# Substitutions in a nanobody designed against an HPt domain-containing protein

The target was an HPt domain-containing protein from Micrococcaceae.

Target sequence: MVNATAPLVCIETLLELEESLGGERHLTRSFVSQYIEMWPQRFDRIYTAIVSGNNADALDSALSLRSSALMVGAAQLGELTNDLIQLLDCRSHPEATRKMASLLSCGNQTVGHLRTLCLCLDKP

Starting nanobody (VHH), numbered sequentially along the chain: QVQLVESGGGLVQAGGSLRLSCAASGITLSSQHTGWYRQAPGKERELVAGITPLTGSPYYADSVKGRFTISRDNAKNTVYLQMNSLKPEDTAVYYCAANLFGGEPYDYWGQGTQVTVSS

In silico complex, binder last:
Amino acid sequence: MVNATAPLVCIETLLELEESLGGERHLTRSFVSQYIEMWPQRFDRIYTAIVSGNNADALDSALSLRSSALMVGAAQLGELTNDLIQLLDCRSHPEATRKMASLLSCGNQTVGHLRTLCLCLDKP
Amino acid sequence: QVQLVESGGGLVQAGGSLRLSCAASGITLSSQHTGWYRQAPGKERELVAGITPLTGSPYYADSVKGRFTISRDNAKNTVYLQMNSLKPEDTAVYYCAANLFGGEPYDYWGQGTQVTVSS
Repeated sequence: MVNATAPLVCIETLLELEESLGGERHLTRSFVSQYIEMWPQRFDRIYTAIVSGNNADALDSALSLRSSALMVGAAQLGELTNDLIQLLDCRSHPEATRKMASLLSCGNQTVGHLRTLCLCLDKP
Repeated sequence: QVQLVESGGGLVQAGGSLRLSCAASGITLSSQHTGWYRQAPGKERELVAGITPLTGSPYYADSVKGRFTISRDNAKNTVYLQMNSLKPEDTAVYYCAANLFGGEPYDYWGQGTQVTVSS
């Protein structure tokens, strides 16, 4: 279900990512920007796998999305993706299809928020 | 009220071509998950082709790859299925579907159009 207590983006996770990249803000911004650019393909791959009945590819793609979401602090997206993974493990495909609608909305809001954070922290 | 209306079906000889159209009202197809499905007598409905939600990329069932092409005209709010090199096994009722992620019911289906391929 919806994780009302998790933030859309956890700023502390982004700060930890920056620290792990040697404190280099431009590397952090580049990493986050790449995440933003990959979101449409990541979502569409999961969607296509589900509607094609390829449960193994759907699961692999969802696991990859969860990993990348956690790295950029996308806590709500990570939780929704975990819910999707559980549905795919149980082969609950109608429920997984409905979860994709929530995933789409959350993912779009997440990348919009990440884009705003990158612009606010970016110094030309 | 969402309405999907298919057209373009008919009788065609093997090797022939048909172009199916699905005109939508009450829903905007450019922001929707759209596709074509088919159902032959005694068989379950199966995916034929679709357009991915975010990148707008076409995808196809293996049985029709290279022969069928899906496209969308956003100005006309219409999705098409160009069917070339038709085979008798393509004989089926073809359905347009949209908003496969929506609320309950989250799937919208047309009434279907019959495609019959004779040898």

All structures and binding outcomes described here were computed, and none was measured experimentally.

## Trial 1. Leu54→His

Histidine replaced Leu54 in the binder's CDR2, which lay against target Trp39, Pro40, Phe43 and Leu104 and made a backbone hydrogen bond to target Asp44. The substitution was predicted to weaken binding greatly, leaving the starting design as the running best. No reliable complex was obtained. A polar imidazole probably suited this largely hydrophobic patch poorly.

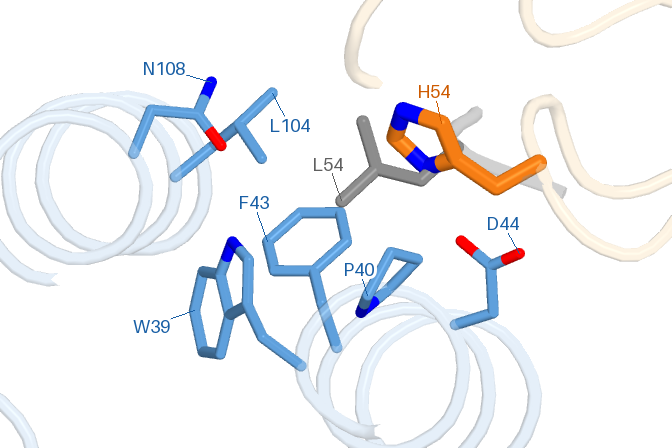
Leu54→His, with the old side chain in gray, the new one in orange, and target residues including Trp39, Phe43 and Leu104 in blue. Here and below, any dashes link polar atoms that lie close in one sampled model; the discussion ignores those that don't recur across predictions.

## Trial 2. Thr55→Val

Binder Thr55, in CDR2, touched target Pro40, Gln41 and Asp44 and hydrogen-bonded to Asp44 through both backbone and side chain. Valine here was computed to be highly unfavorable and was discarded. The variant could not be placed with confidence. Valine is close to threonine in size but has a methyl in place of the hydroxyl, which suggested that the hydroxyl's bond to Asp44 mattered.

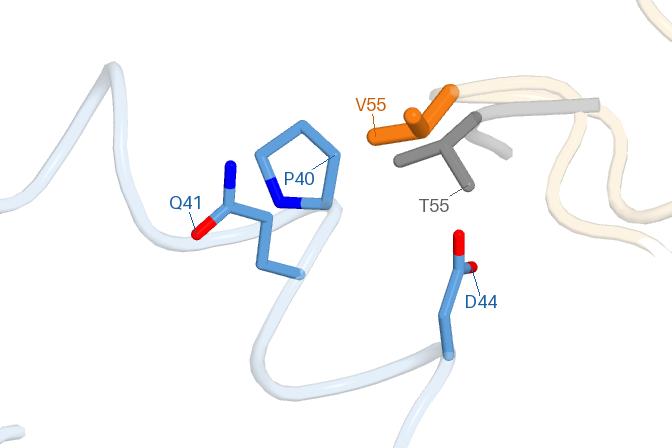
Thr55→Val beside target Pro40, Gln41 and Asp44.

## Trial 3. Tyr59→Trp

Tryptophan was introduced at CDR2 Tyr59, which rested on target Thr48 and Val51. This was predicted to weaken binding, and the running best stood. Trp59 kept Thr48 but touched target Ser52 instead of Val51. Elsewhere, binder Asn99 gained a hydrogen bond to target Tyr47, and binder Leu54 lost contact with target Trp39. The larger ring may have fitted this helical surface less well.

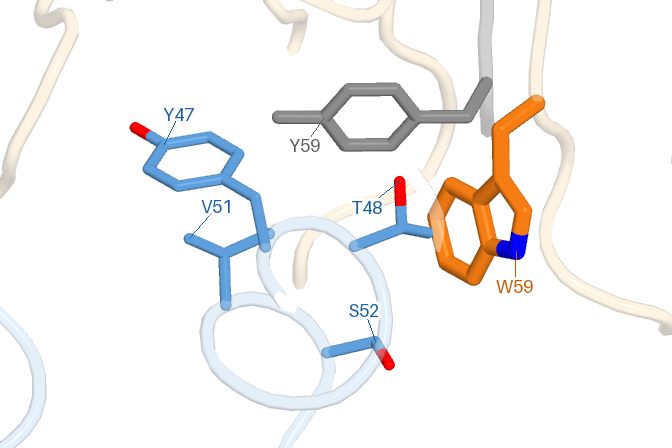
Tyr59→Trp with target Tyr47, Thr48, Val51 and Ser52.

## Trial 4. Leu54→Asn

Binder Leu54, seated among target Trp39, Pro40, Phe43 and Leu104, was changed to asparagine. A large weakening of binding was predicted, so leucine was retained. No dependable binding mode emerged. Since asparagine is roughly as large as leucine, the likely cost was placing a polar amide against nonpolar side chains.

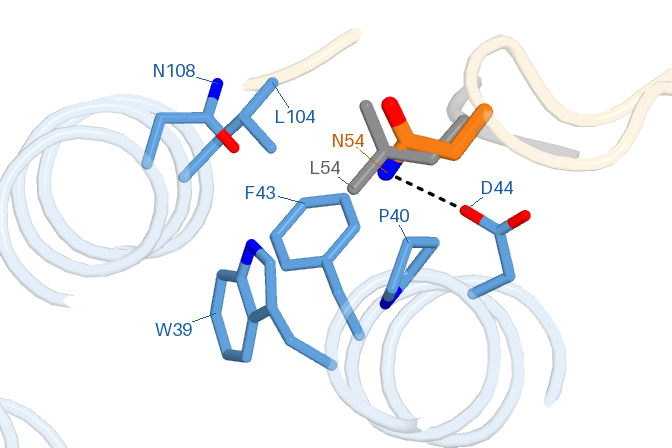
Leu54→Asn among target residues including Trp39, Pro40, Phe43 and Leu104.

## Trial 5. Pro53→Tyr/Tyr59→Gly

In CDR2, tyrosine replaced Pro53, which contacted target Phe43 and Tyr47, and glycine replaced Tyr59, which contacted target Thr48 and Val51. The pair was computed to be strongly unfavorable and was not kept. The modelled complex was too uncertain to assign contacts. Crowding at position 53 and loss of packing at position 59 were both plausible, but their effects could not be separated.

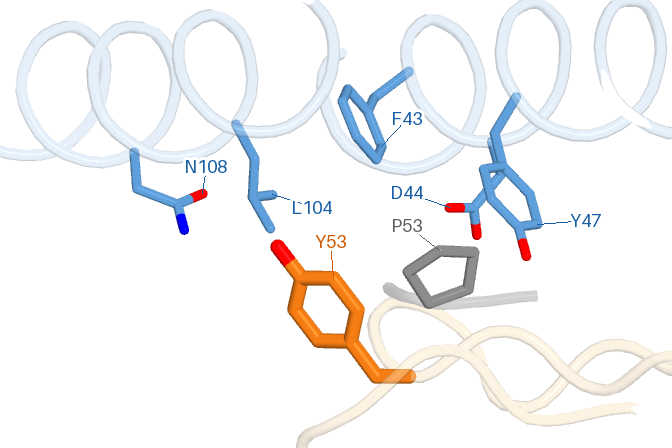
Pro53→Tyr near target Phe43, Asp44 and Tyr47, with the variant laid onto the earlier design's pose.

## Trial 6. Gln32→Ala

Gln32, in CDR1, had no consistent contact with the target and was shortened to alanine. The substitution was predicted to strengthen binding, and the variant became the running best. Ala32 made no steady contact either. However, binder framework residue Leu47 now touched target Ser52, while binder Leu54 gained packing against target Asp44 and lost it against Trp39. An indirect effect on how the loops sat was possible, although the contacts did not explain the gain.

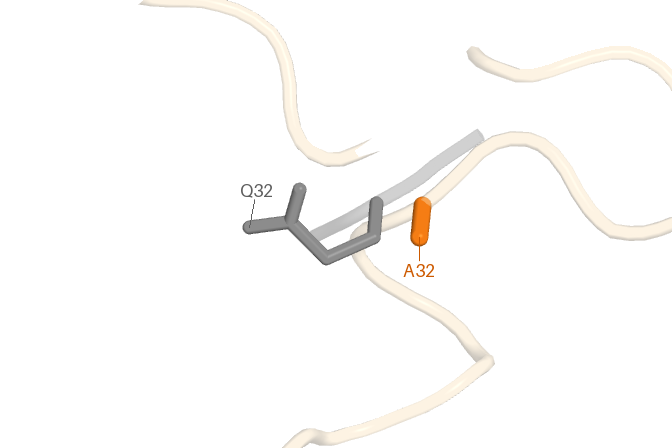
Gln32→Ala, with no target residue near enough to be drawn.

## Trial 7. Pro53→Arg/Leu54→Arg

Arginine replaced both binder Pro53, then against target Phe43, Asp44 and Tyr47, and binder Leu54, against target Pro40, Phe43, Asp44 and Leu104. Binding was predicted to weaken sharply, and neither substitution was carried forward. No credible complex was found. Although Asp44 offered an opposite charge, long cationic side chains were probably a poor match for its nonpolar surroundings.

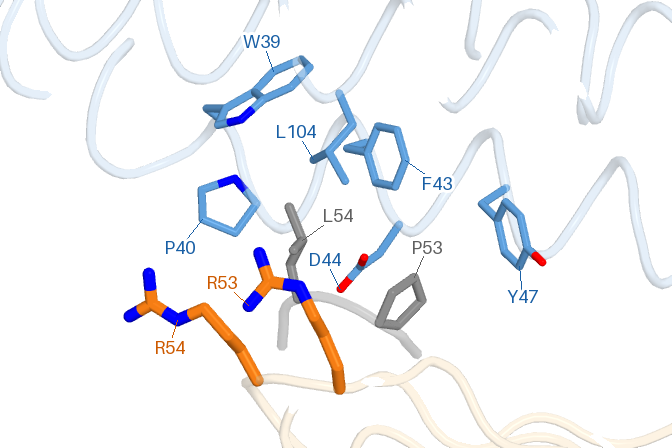
Pro53→Arg/Leu54→Arg superposed on the earlier design's pose, near target Phe43, Asp44, Tyr47 and Leu104.

## Trial 8. Leu54→Ile

Binder Leu54, in contact with target Pro40, Phe43, Asp44 and Leu104, was exchanged for its isomer isoleucine. The exchange was computed to be unfavorable, and leucine stayed. Ile54 touched the same residues and preserved the backbone hydrogen bond to Asp44, so the contacts did not account for the difference. Branching closer to the backbone may have worsened the fit, implying that shape mattered as well as hydrophobicity.

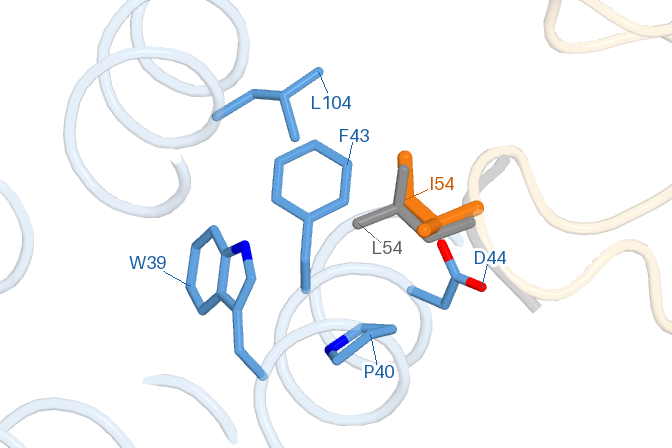
Leu54→Ile against target Trp39, Pro40, Phe43, Asp44 and Leu104.

## Trial 9. Leu54→Tyr/Asn99→Tyr

Tyrosines were placed at binder Leu54, on the patch around target Phe43 and Leu104, and at CDR3 Asn99, which only grazed target Tyr47. Together they were predicted to weaken binding severely and were dropped. The binder's position on the target became uncertain. Either ring could have been too bulky for its site, and the result was consistent with the earlier sensitivity of position 54.

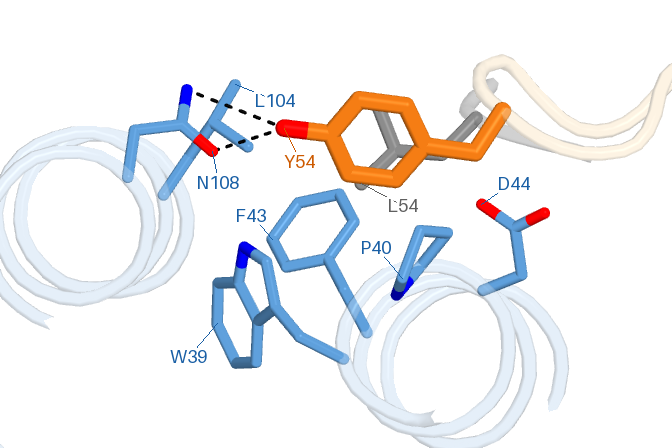
Leu54→Tyr with target residues including Pro40, Phe43, Asp44 and Leu104.

## Trial 10. Tyr59→Lys

Lysine took the place of binder Tyr59, whose side chain lay on target Thr48 and Val51. It was computed to be very unfavorable, and the running best was unchanged. There was no trustworthy model from which to read new contacts. A flexible, charged chain presumably could not reproduce the broad packing surface of the ring.

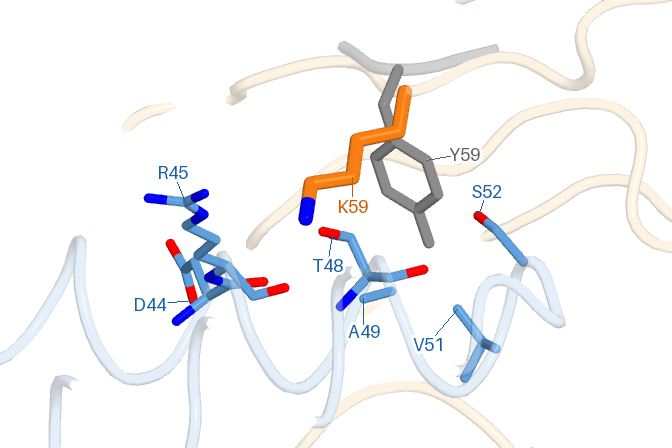
Tyr59→Lys laid onto the earlier design's pose, near target Arg45, Thr48, Val51 and Ser52.

## Trial 11. Pro105→Tyr

Pro105, in CDR3, made no persistent contact with the target and was changed to tyrosine. Computed to be favorable, this substitution joined Ala32 in the running best. Tyr105 packed against target Tyr47, Thr97 and Arg98, and binder Asn99 gained a hydrogen bond to target Tyr47. The aromatic side chain probably extended the interface by reaching helical surface that the compact proline had left uncovered.

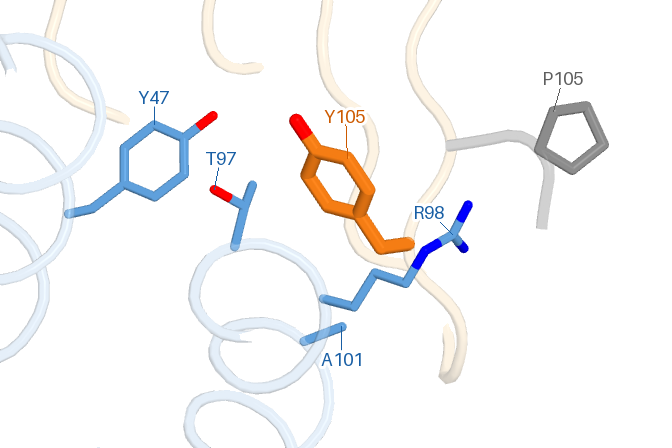
Pro105→Tyr with target Tyr47, Thr97, Arg98 and Ala101, the old binder being laid onto the new pose.

## Trial 12. Tyr105→Glu

Binder Tyr105, now touching target Tyr47, Thr97 and Arg98, was replaced by glutamate. This was predicted to weaken binding, so tyrosine was kept. Glu105 formed no stable contact with the target, even with the oppositely charged Arg98. Together with the proline comparison, this suggested that the position contributed through the packing of a large ring.

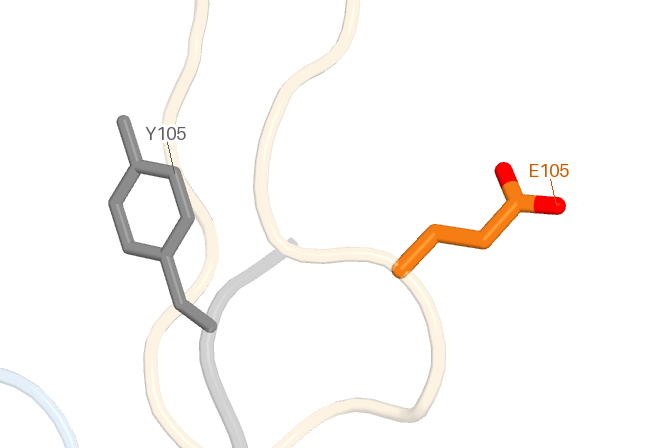
Tyr105→Glu, with the old binder laid onto the new pose and no target residue close enough to appear.

## Trial 13. Tyr59→Val

Valine was substituted for binder Tyr59, which spanned target Thr48 and Val51. The result was computed to be unfavorable and did not displace the running best. Val59 reached only Thr48, and binder Thr52 lost its own contact with that residue. Valine may have been too short, and the tryptophan and lysine results suggested that neither bulk nor length alone could stand in for tyrosine.

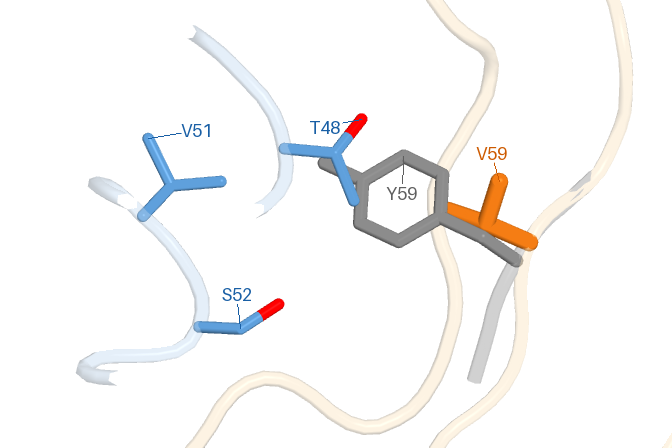
Tyr59→Val opposite target Thr48, Val51 and Ser52.

## Trial 14. Pro53→Leu/Asn99→Ala

Leucine replaced binder Pro53, which leaned on target Phe43 and Tyr47, and alanine replaced binder Asn99, which hydrogen-bonded to that tyrosine. The combination was predicted to strengthen binding and became the running best. Leu53 made a backbone hydrogen bond to target Asp44 without retaining proline's packing, while Ala99 only brushed Tyr47. Binder Thr52 lost contact with target Thr48, as did binder Tyr59 with target Val51. Unlike proline, leucine has a backbone NH to donate, and the new bond may have outweighed these losses. Neither substitution was tested alone, so neither could be given the credit.

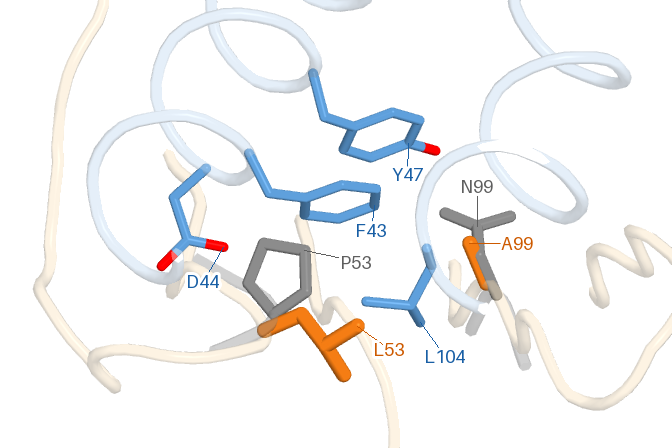
Pro53→Leu/Asn99→Ala with target Phe43, Asp44, Tyr47 and Leu104.

## Trial 15. Ala99→Trp/Gly103→Ile

In CDR3, Ala99 became tryptophan and Gly103 became isoleucine; the old residues had only marginal contact with target Tyr47 and Ala101, respectively. The pair was computed to be highly unfavorable and was set aside. Trp99 still scarcely met Tyr47, and Ile103 made no lasting contact. Binder Tyr59 regained target Val51, but binder Leu53 lost its hydrogen bond to target Asp44, and binder Tyr105 lost target Arg98. Added bulk, or the loss of glycine's flexibility, may have shifted the binder.

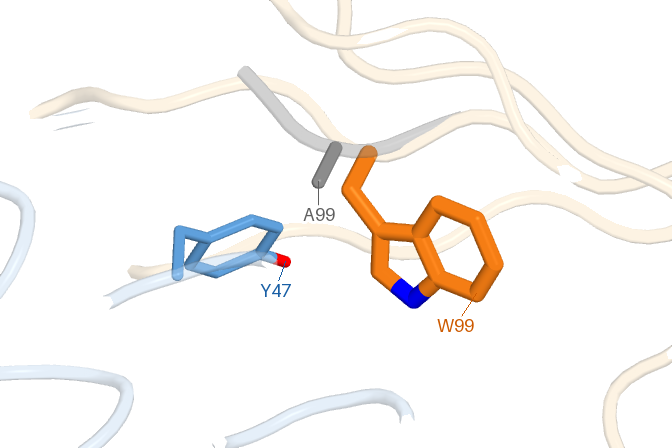
Ala99→Trp beside target Tyr47.

## Trial 16. Thr52→Leu/Tyr59→Val

Leucine replaced CDR2 Thr52, which touched and hydrogen-bonded to target Asp44, and valine replaced binder Tyr59, which rested on target Thr48. These substitutions were predicted to weaken binding greatly and were not adopted. No well-defined complex resulted. Val59 alone had been less damaging in an earlier background, so removing the hydroxyl next to Asp44 probably added to the penalty.

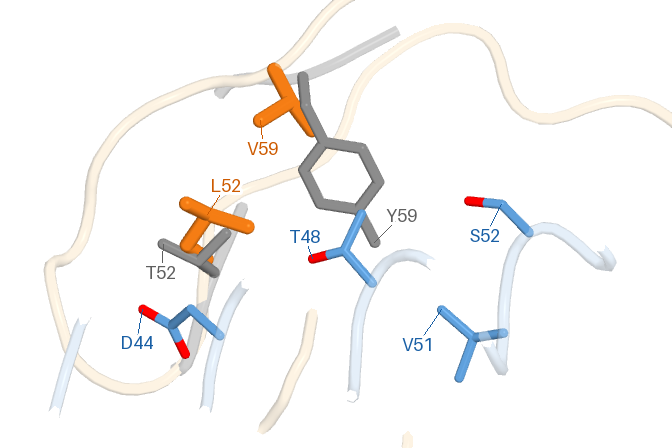
Thr52→Leu/Tyr59→Val with target Asp44, Thr48, Val51 and Ser52.

## Trial 17. Phe101→Leu

CDR3 Phe101, nestled among target Phe43, Tyr47, Met100, Ala101 and Leu104, was changed to leucine. The substitution was computed to be strongly unfavorable, and phenylalanine remained. Binder Leu101 kept Phe43, Tyr47 and Leu104 but no longer reached Met100 or Ala101, and binder Tyr105 lost its packing against target Tyr47. The full aromatic ring appeared necessary to fill the space between these helical segments.

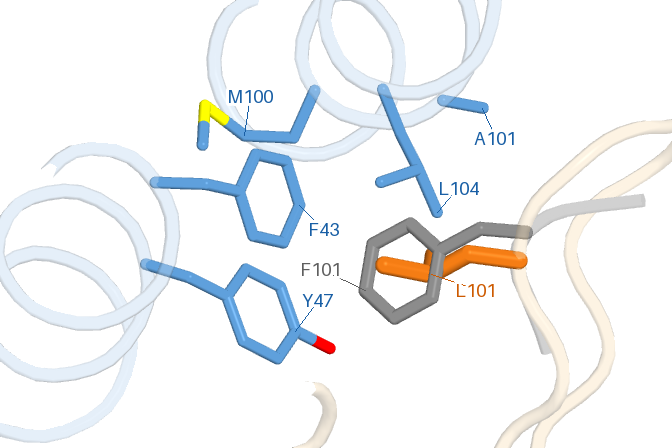
Phe101→Leu among target Phe43, Tyr47, Met100, Ala101 and Leu104.

## Final design and target preferences

The overall best design came from trial 14 and carried Gln32→Ala/Pro53→Leu/Asn99→Ala/Pro105→Tyr. It was predicted to bind much more strongly than the starting design, and its interface was modelled with confidence.

Final sequence: QVQLVESGGGLVQAGGSLRLSCAASGITLSSAHTGWYRQAPGKERELVAGITLLTGSPYYADSVKGRFTISRDNAKNTVYLQMNSLKPEDTAVYYCAAALFGGEYYDYWGQGTQVTVSS

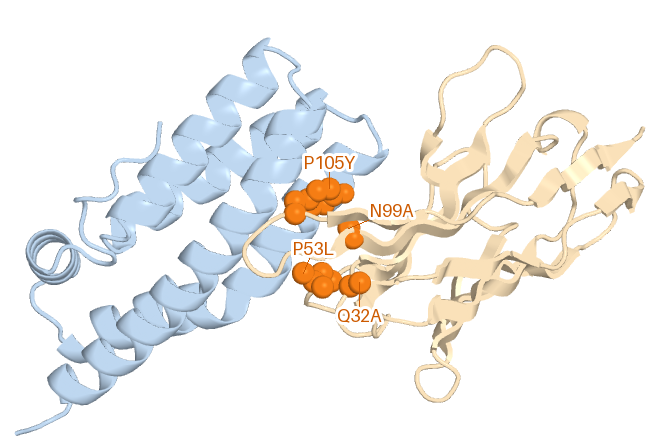
The whole final complex, with the target in pale blue, the binder in pale orange, and side chains that differ from the start as orange spheres.

The predictions favored a binder that surrounded target Asp44 with hydrogen-bond donors from CDR2: the hydroxyls of Thr52 and Thr55 and the backbone of residues 53 to 55. Beside this polar center, they favored closely fitted nonpolar side chains. Binder Leu54 covered target Pro40, Phe43 and Leu104, while binder Phe101 bridged from target Phe43 and Tyr47 to Met100, Ala101 and Leu104.

Tyrosine was preferred at binder position 59, against target Thr48, and at position 105, where it packed against target Tyr47, Thr97 and Arg98 and, in the final model, hydrogen-bonded to Tyr47. Binder His33, on target Tyr47, and binder Leu47, on target Val51 and Ser52, completed the interface but were never varied. Alanine was favored at binder position 32 without steady contact, and binder Leu53 and Ala99 were supported only as a pair.

The predictions argued against polar or differently branched residues at binder position 54, loss of the threonine hydroxyls facing target Asp44, a smaller aliphatic residue at position 101, and the charged replacements tried at positions 59 and 105. On the less direct evidence of paired substitutions, they also disfavored tyrosine or arginine at positions 53 and 54 and bulky side chains at positions 99 and 103.